# Substitutions in a nanobody against a Deinococcus DinB-like protein

The nanobody covered a mostly helical surface of a DinB-like domain-containing protein from Deinococcus, where aliphatic and aromatic side chains lay among charged groups and polar loops. Nothing here was measured: all structures and binding outcomes were computational predictions.

Target sequence: MGIKARHLIGLAALGGLAWYLRDKNLTHVIARGALDFPASKQNPSQLLKALEDTQTQLSRKFRDLPDTPENRKQLGHILAIERWGTNRLKVFNGAEYHKDSSHEYYPADDATWEDLMNQFVETRLETIRVGQEALANGKDQKVEHNQLGPLSPAGWLKYLNYHAYLEATKFKKAEPVSTQEAQDSGSQTPGLQS

Starting nanobody sequence: QVQLQESGGGLVQPGGSLRLSCAASGLTDGIFAMGWFRQAPGKEREFVAMIDLLDGDTDYADSVKGRFTISRDNGKNTVYLQMDSLKPEDTAVYYCAAVSFGDPDPDDPDLKISWGQGTQVTVSS

Folding the sequences together gives this model.
Amino acid sequence: MGIKARHLIGLAALGGLAWYLRDKNLTHVIARGALDFPASKQNPSQLLKALEDTQTQLSRKFRDLPDTPENRKQLGHILAIERWGTNRLKVFNGAEYHKDSSHEYYPADDATWEDLMNQFVETRLETIRVGQEALANGKDQKVEHNQLGPLSPAGWLKYLNYHAYLEATKFKKAEPVSTQEAQDSGSQTPGLQS
Amino acid sequence: QVQLQESGGGLVQPGGSLRLSCAASGLTDGIFAMGWFRQAPGKEREFVAMIDLLDGDTDYADSVKGRFTISRDNGKNTVYLQMDSLKPEDTAVYYCAAVSFGDPDPDDPDLKISWGQGTQVTVSS
């Protein structure tokens, strides 16, 4: 422990608790407004199609990325979140709820880039299968997200798809040999086109 | 880190209109939602409106539905709050918020909320 106990107690008692309580309430409200749809806004077929399209797009992107420790860590993070969320989605299908975190779902430390890419395809296929059932079974239910509060099955699926899509913008590309890729903002994002 | 700058607050008579703006800058990758909260003196901060930046979905507090409209500028990371038919009860500091994916945390999902400094709206005769 590199920090004195008096210092830690002061931060937790005065600042951390007030911030924690305020942030949790507002996060739940934001999650309902941004992620958790009324059933009438996006039908199950459109949502499942978006998951399929994103899987195809990202798998293609991953094949073009260099195999580096940084990129393996980033894809491992995407995998861990989706595996965690897909296991949580099973609660809509009758599984018992247990609070867990993405930390429990990381791929093996020695997984190769090809292993990770294959695991992503397998994980997304499982997300789609479990999610299709959850959309049918859990229409009126919500299941707790560790930070965002209770989400519907559609809200969970939107979260997992947005997380994978937006986190995939953080990979490091190979350095070009003689030309720099011209890449500007304002092009396409799958979320905006769905 | 994300920085949010609000503008457009001011003094207006009941029944009047104002338009708030919030521009996001800095590390804006991963922002997927932005919104507005407000805080009247002596009260807790409360939700006003939210927009999903990827698909355009919106949500509103019941107290402002039909009077307030949230929108976005596709060419910039900027959201707007059009406030019509303003009432004295709408008097508050209005805060912009952004929800984003932060750096990975192996113990928790990686979400964070960024806040602006706020802009004062006063509805008074």

Residues were numbered sequentially along each chain, not by an antibody scheme. Initially, the binder's CDR1 and CDR2 met the helix bearing target Tyr162 and Leu166. Its framework covered target Leu26, Val29 and Ile30, and CDR3 extended to the loops around target Ser101 and Leu148. Each trial modified the baseline, the best design up to that point, and was compared with it.

## Trial 1: L54I

L54I in CDR2 was predicted to stabilize the complex. Leucine had rested against target Tyr162 and Leu166, and isoleucine kept both while also reaching Tyr165. Its branching closer to the backbone may have suited this hydrophobic helix face. The variant became the baseline.

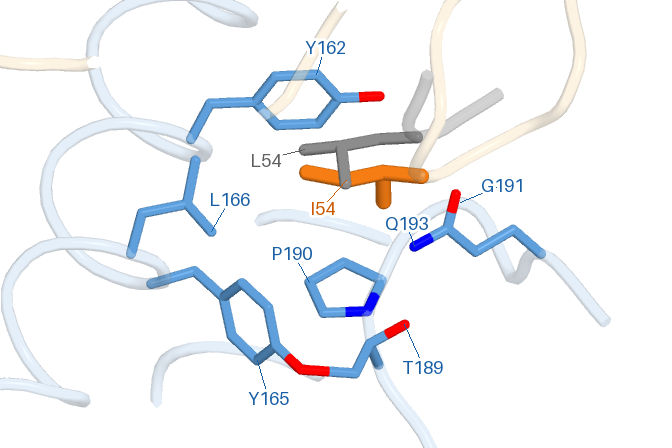
L54I beside target Tyr162, Tyr165 and Leu166, with the old side chain gray, the new one orange and target residues blue. Only one of the repeated predictions is pictured each time, with dashes for its possible hydrogen bonds; the discussion ignores those that don't recur across predictions.

## Trial 2: F32Y

With F32Y in CDR1, predicted affinity was lower. The phenylalanine had nestled against target Leu35, Tyr162 and Leu166, whereas the tyrosine variant could not be placed reliably. The added hydroxyl may have been hard to accommodate in these largely nonpolar surroundings.

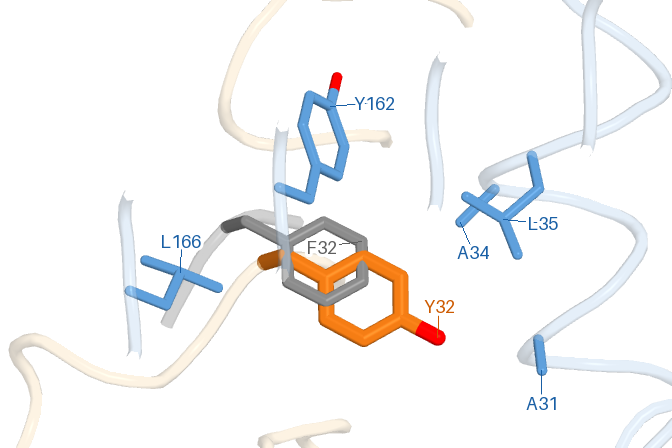
F32Y with target Ala34, Leu35, Tyr162 and Leu166.

## Trial 3: F101T

F101T in CDR3 was predicted to be very harmful. Binder Phe101 had lain against target Tyr159, Tyr162, His163 and Leu166, and no dependable binding arrangement emerged with threonine. A small polar residue probably could not cover this aromatic-rich patch.

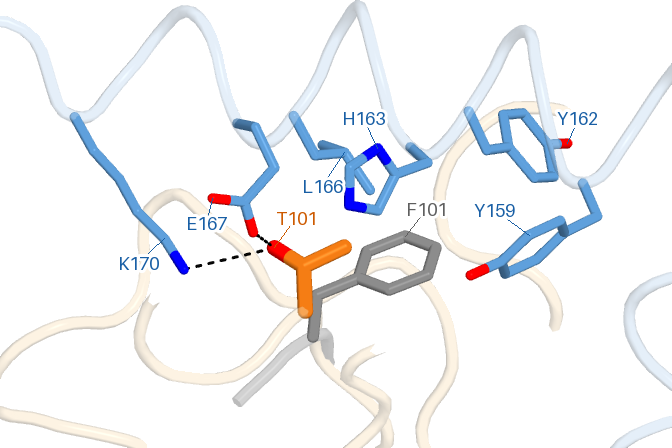
F101T with target Tyr159, Tyr162, His163 and Leu166.

## Trial 4: D29L

D29L in CDR1 left predicted affinity essentially unchanged. The aspartate had only grazed target Leu166 and Thr169, and leucine found no lasting partner, suggesting a peripheral position where hydrophobicity added little. The baseline kept its aspartate.

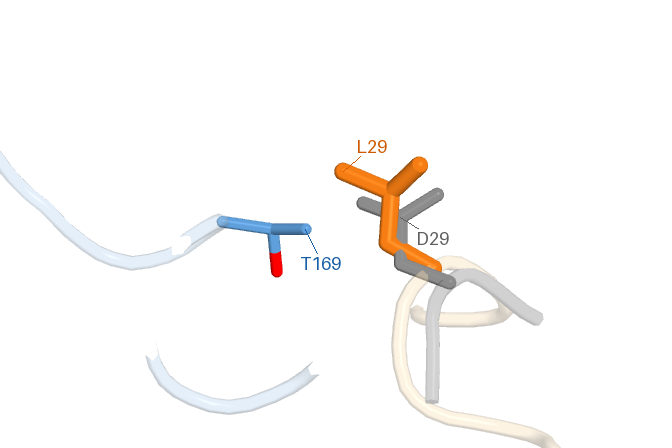
D29L near target Thr169.

## Trial 5: F32Y and F101L

The modelled interaction became much weaker with F32Y and F101L together. Both binder phenylalanines, in CDR1 and CDR3, had touched target Tyr162 and Leu166, and the variant's position on the target was uncertain. F32Y alone had cost less, hinting that leucine was a poor replacement for the ring at 101, although F101L was not tested separately.

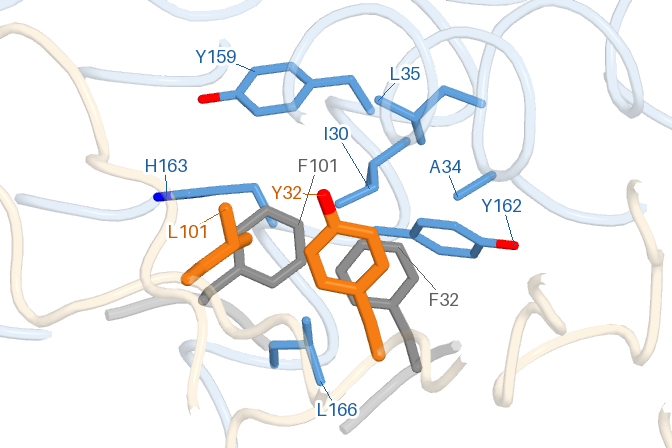
F32Y and F101L with target Leu35, Tyr159, Tyr162, His163 and Leu166.

## Trial 6: D107P and L111V

The variant carrying D107P and L111V in CDR3 was predicted to bind much more tightly. The backbone hydrogen bond from binder position 107 moved from target Ser101 to Ser102, while binder Asp108 settled against Ser101. Val111 preserved leucine's contact with target Leu148 and added a backbone hydrogen bond to Gln147.

Proline may have stiffened the loop, and the shorter valine may have let it approach more closely, but their contributions could not be separated. Both entered the baseline.

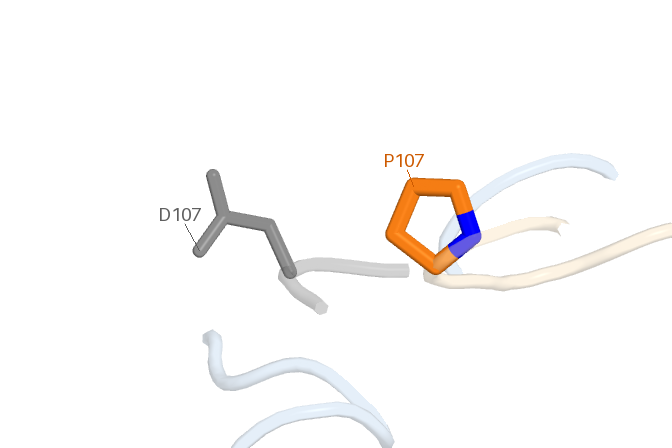
D107P, with the old binder superimposed on the new pose and no target residue near enough to be drawn.

## Trial 7: D110E

D110E in CDR3 was predicted to destabilize the complex. Aspartate had hydrogen-bonded to target His77, despite the nearby negative charge of Glu167. Glutamate lost that bond and merely brushed Gln147, while binder Arg45 left target Leu26. Binder Pro104 and Pro109 gained contacts, but the shorter acid apparently fitted better.

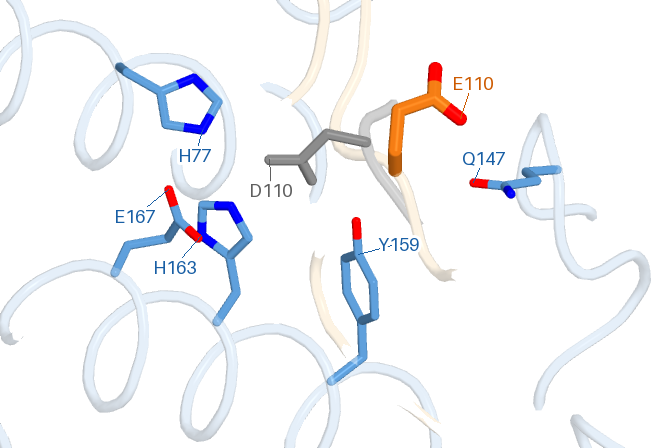
D110E with target His77, Gln147, His163 and Glu167.

## Trial 8: F101Q

Predicted affinity was far lower with F101Q. The ring's contacts with target Tyr159, Tyr162, His163 and Leu166 gave way to an uncertain binding arrangement. Glutamine is longer than threonine, but its polar amide was presumably no substitute for a broad nonpolar face.

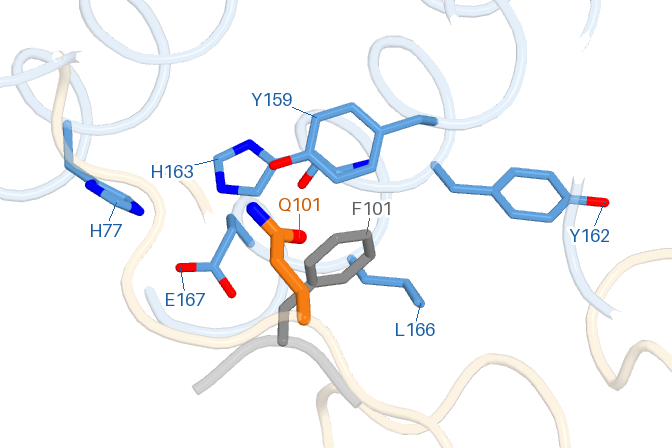
F101Q, superimposed on the earlier design's pose, with target Tyr159, Tyr162, His163 and Leu166.

## Trial 9: D59G and D105Y

Combining D59G in CDR2 with D105Y in CDR3 weakened the modelled interaction. Asp59 had formed a salt bridge with target Arg32 and leaned on target Phe37, of which glycine retained only a faint touch on Phe37. Tyr105 reached target His77, whereas Asp105 had lacked a consistent partner.

Other contacts shifted in both directions, with binder Met50, for example, leaving target Gly33. The lost salt bridge may have outweighed the gains, but neither substitution was isolated.

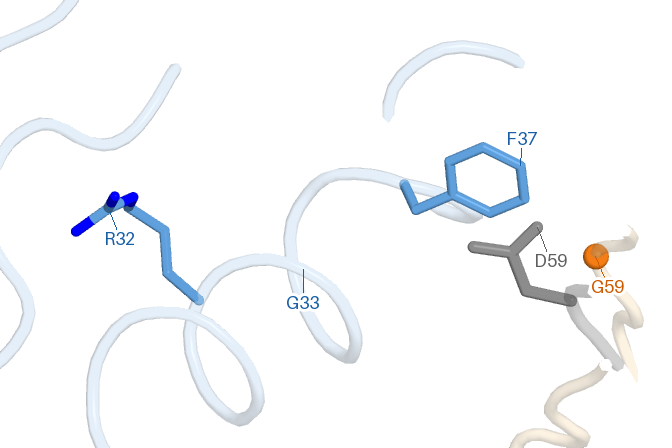
D59G with target Arg32, Gly33 and Phe37.

## Trial 10: F101R

F101R was predicted to destabilize the complex severely. Phenylalanine had fitted against target Tyr159, Tyr162, His163 and Leu166, but arginine yielded no trustworthy placement. Although arginine can stack on aromatic rings, its charge and flexibility probably suited this patch poorly.

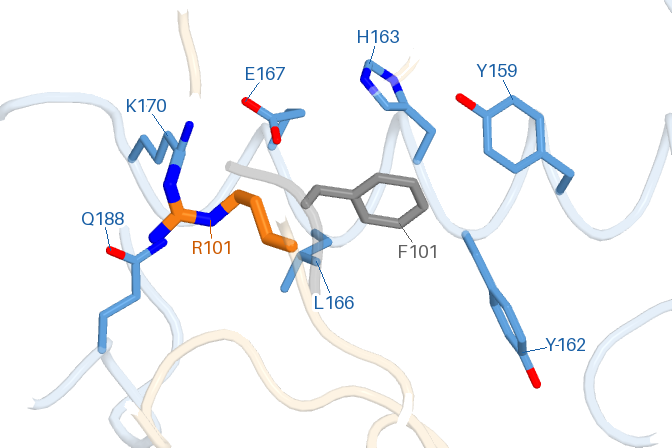
F101R with target Tyr159, Tyr162, His163, Leu166 and Glu167.

## Trial 11: D55W

With D55W in CDR2, the nanobody was predicted to bind far more weakly. Tryptophan lay against target Tyr162, replacing a hydrogen bond to that residue and a salt bridge to Lys158. In CDR3, Pro107 lost its backbone bond to target Ser102, while Asp110 gained a hydrogen bond to target Gln147. The bulky ring may have disturbed how the binder sat.

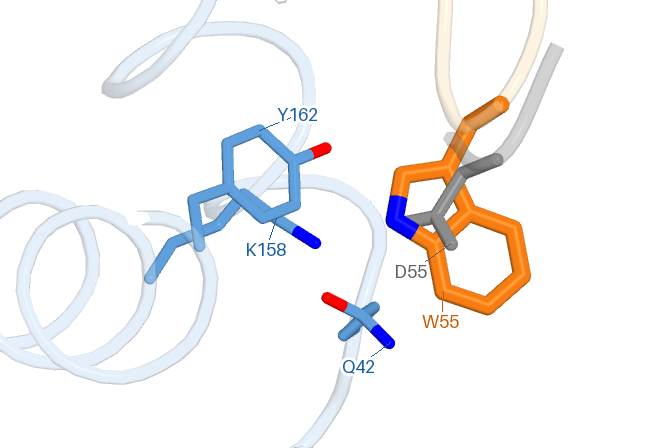
D55W with target Gln42, Lys158 and Tyr162.

## Trial 12: G102N

G102N in CDR3 was predicted to be harmful. Glycine had skimmed target Glu167 and Lys170, and asparagine made no persistent contact. These small differences did not explain the result, though glycine's backbone freedom may have helped position the adjacent binder Phe101.

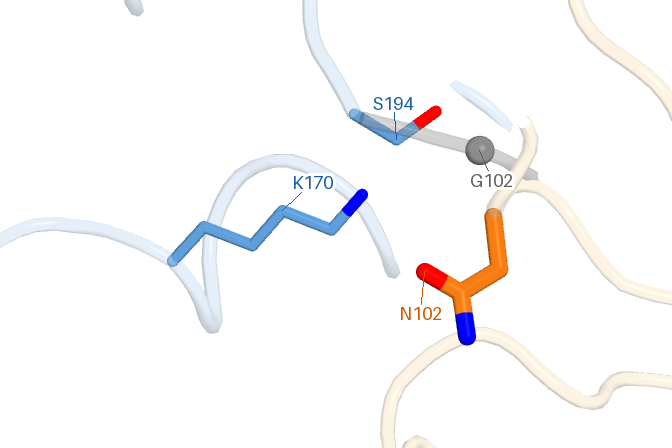
G102N near target Lys170 and Ser194.

## Trial 13: I113P

Predicted affinity fell with I113P in CDR3. Isoleucine had covered target Ile30, whereas proline met Asp23 and Leu26 instead, and binder Pro107 lost its backbone bond to target Ser102. Proline probably both gave up a good aliphatic contact and constrained the loop unfavorably.

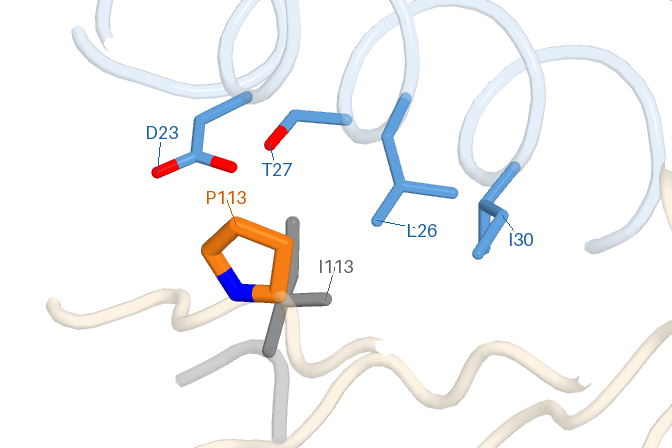
I113P with target Asp23, Leu26, Thr27 and Ile30.

## Trial 14: D55G

D55G in CDR2 made the modelled interaction much stronger. The salt bridge to target Lys158 disappeared, and the hydrogen bond to Tyr162 now came from the glycine backbone. Binder Pro109 gained a backbone bond to target Gln147, while binder Phe32 left target Leu166.

Because both glycine and tryptophan removed the salt bridge, its loss could not explain their opposite outcomes. Small size or backbone flexibility more likely mattered here. Gly55 joined the baseline.

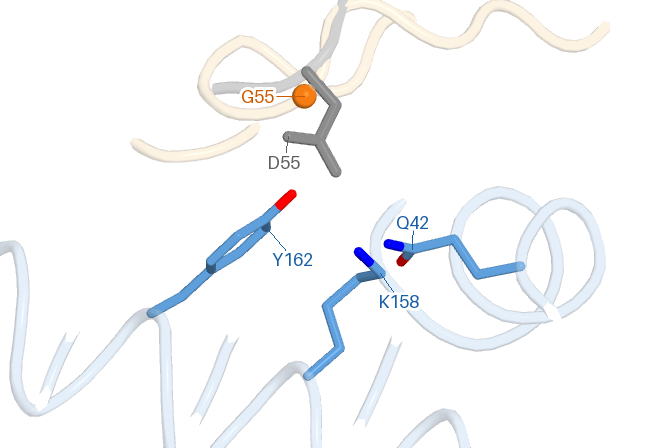
D55G with target Gln42, Lys158 and Tyr162.

## Trial 15: P109L

The P109L variant, altered in CDR3, was predicted to bind more weakly. Proline had fitted against target Trp84, His145, Asn146 and Gln147, with a backbone bond to Gln147. Leucine retained only the packing against Gln147. New hydrogen bonds from binder Asp108 and Asp110 apparently did not make up for the compact ring's fit.

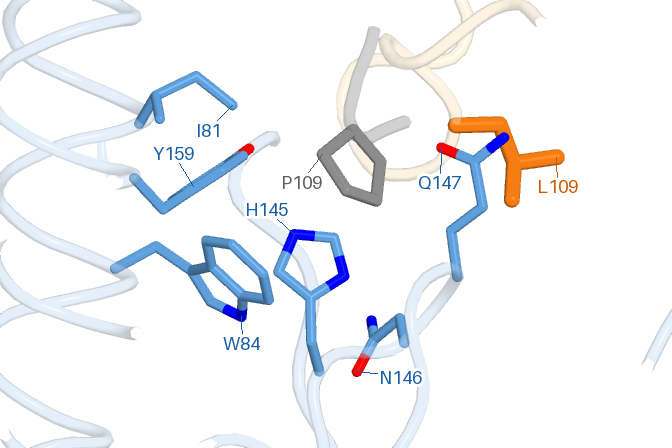
P109L with target Trp84, His145, Asn146 and Gln147.

## Trial 16: G30P and G55D

G30P in CDR1 and G55D in CDR2 were together predicted to be very harmful. Gly30 had scarcely reached target Leu166, whereas proline pressed against Leu166 and Lys170. Asp55 restored the salt bridge to target Lys158, and binder Asp29 formed one with Lys170.

However, the binder shifted, with its Ala33 and Met50 leaving target Ala34 and its Glu44 leaving target Arg22. Undoing D55G probably contributed to the decline, and the proline's own effect remained unknown.

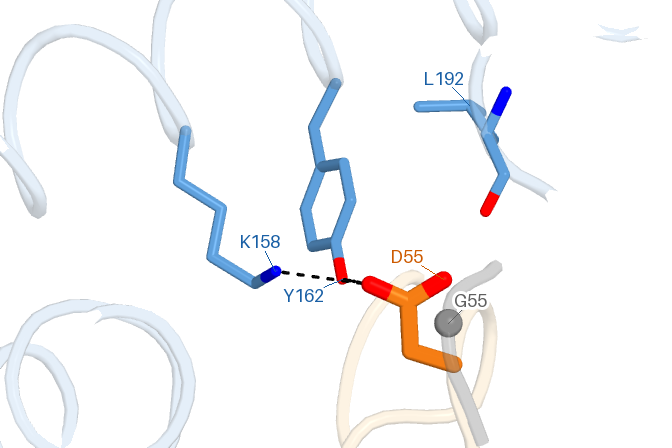
G55D with target Lys158 and Tyr162.

## Trial 17: D52F and I54L

Predicted affinity dropped sharply with D52F and I54L in CDR2. Asp52 had touched target Pro38 and hydrogen-bonded to Tyr162, but phenylalanine only grazed Ala34. Leu54 kept isoleucine's partners, target Tyr162, Tyr165 and Leu166. Binder Gly55 lost its bond to Tyr162, and binder Asp57 left target Lys41.

The large ring may have disrupted the loop's polar contacts, although the return to leucine, less favored in trial 1, could also have contributed.

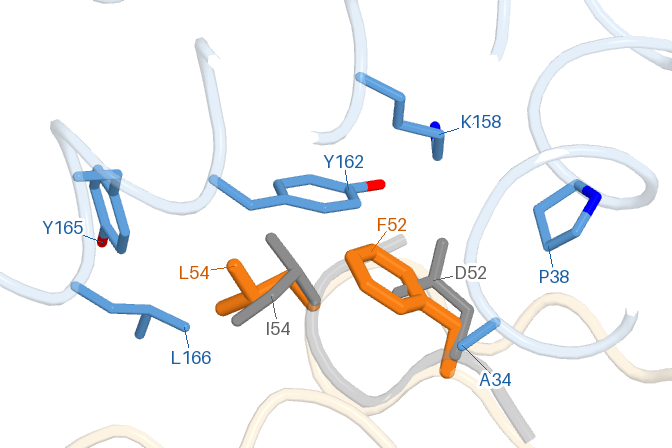
D52F and I54L with target Ala34, Pro38, Tyr162, Tyr165 and Leu166.

## The resulting design

The best design was that of trial 14, carrying L54I, D55G, D107P and L111V. It was predicted to bind much more tightly than the starting nanobody, and its interface was modelled with confidence.

Final nanobody sequence: QVQLQESGGGLVQPGGSLRLSCAASGLTDGIFAMGWFRQAPGKEREFVAMIDLIGGDTDYADSVKGRFTISRDNGKNTVYLQMDSLKPEDTAVYYCAAVSFGDPDPPDPDVKISWGQGTQVTVSS

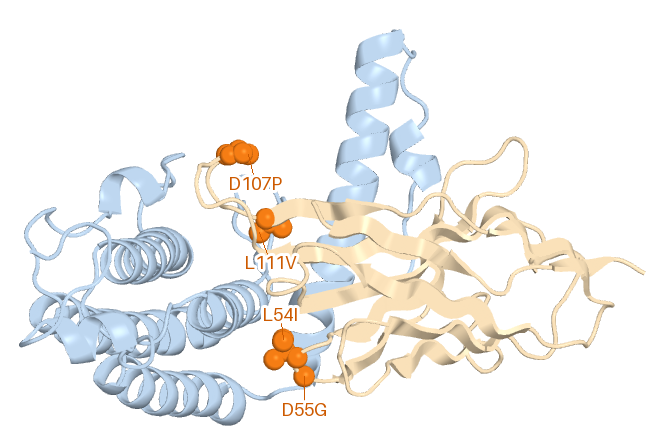
The whole final complex, with the target pale blue, the binder pale orange and side chains differing from the start as orange spheres.

## What the target wanted from a binder

The predictions favored hydrophobic side chains around target Tyr162 and Leu166: phenylalanine at binder positions 32 and 101, and isoleucine at 54. Position 101 was especially sensitive, with threonine, glutamine and arginine all strongly disfavored. Nearby, glycine was preferred at 55, and the best design kept Asp52 hydrogen-bonded to target Tyr162.

Along CDR3, the predictions favored Pro107 and Val111 as a pair, glycine at 102, proline at 109 against target Trp84, and the short aspartate at 110 beside target His77. Binder Ile113 was preferred against target Ile30, on a hydrophobic strip also covered by binder Phe37, Phe47, Met50 and Trp115, which were never varied.

The predictions argued against a hydroxyl on binder residue 32, bulk at 55, a longer acid at 110 and proline at 113. Extra salt bridges did not guarantee higher predicted affinity, and a close fit of the binder's loops appeared to matter more.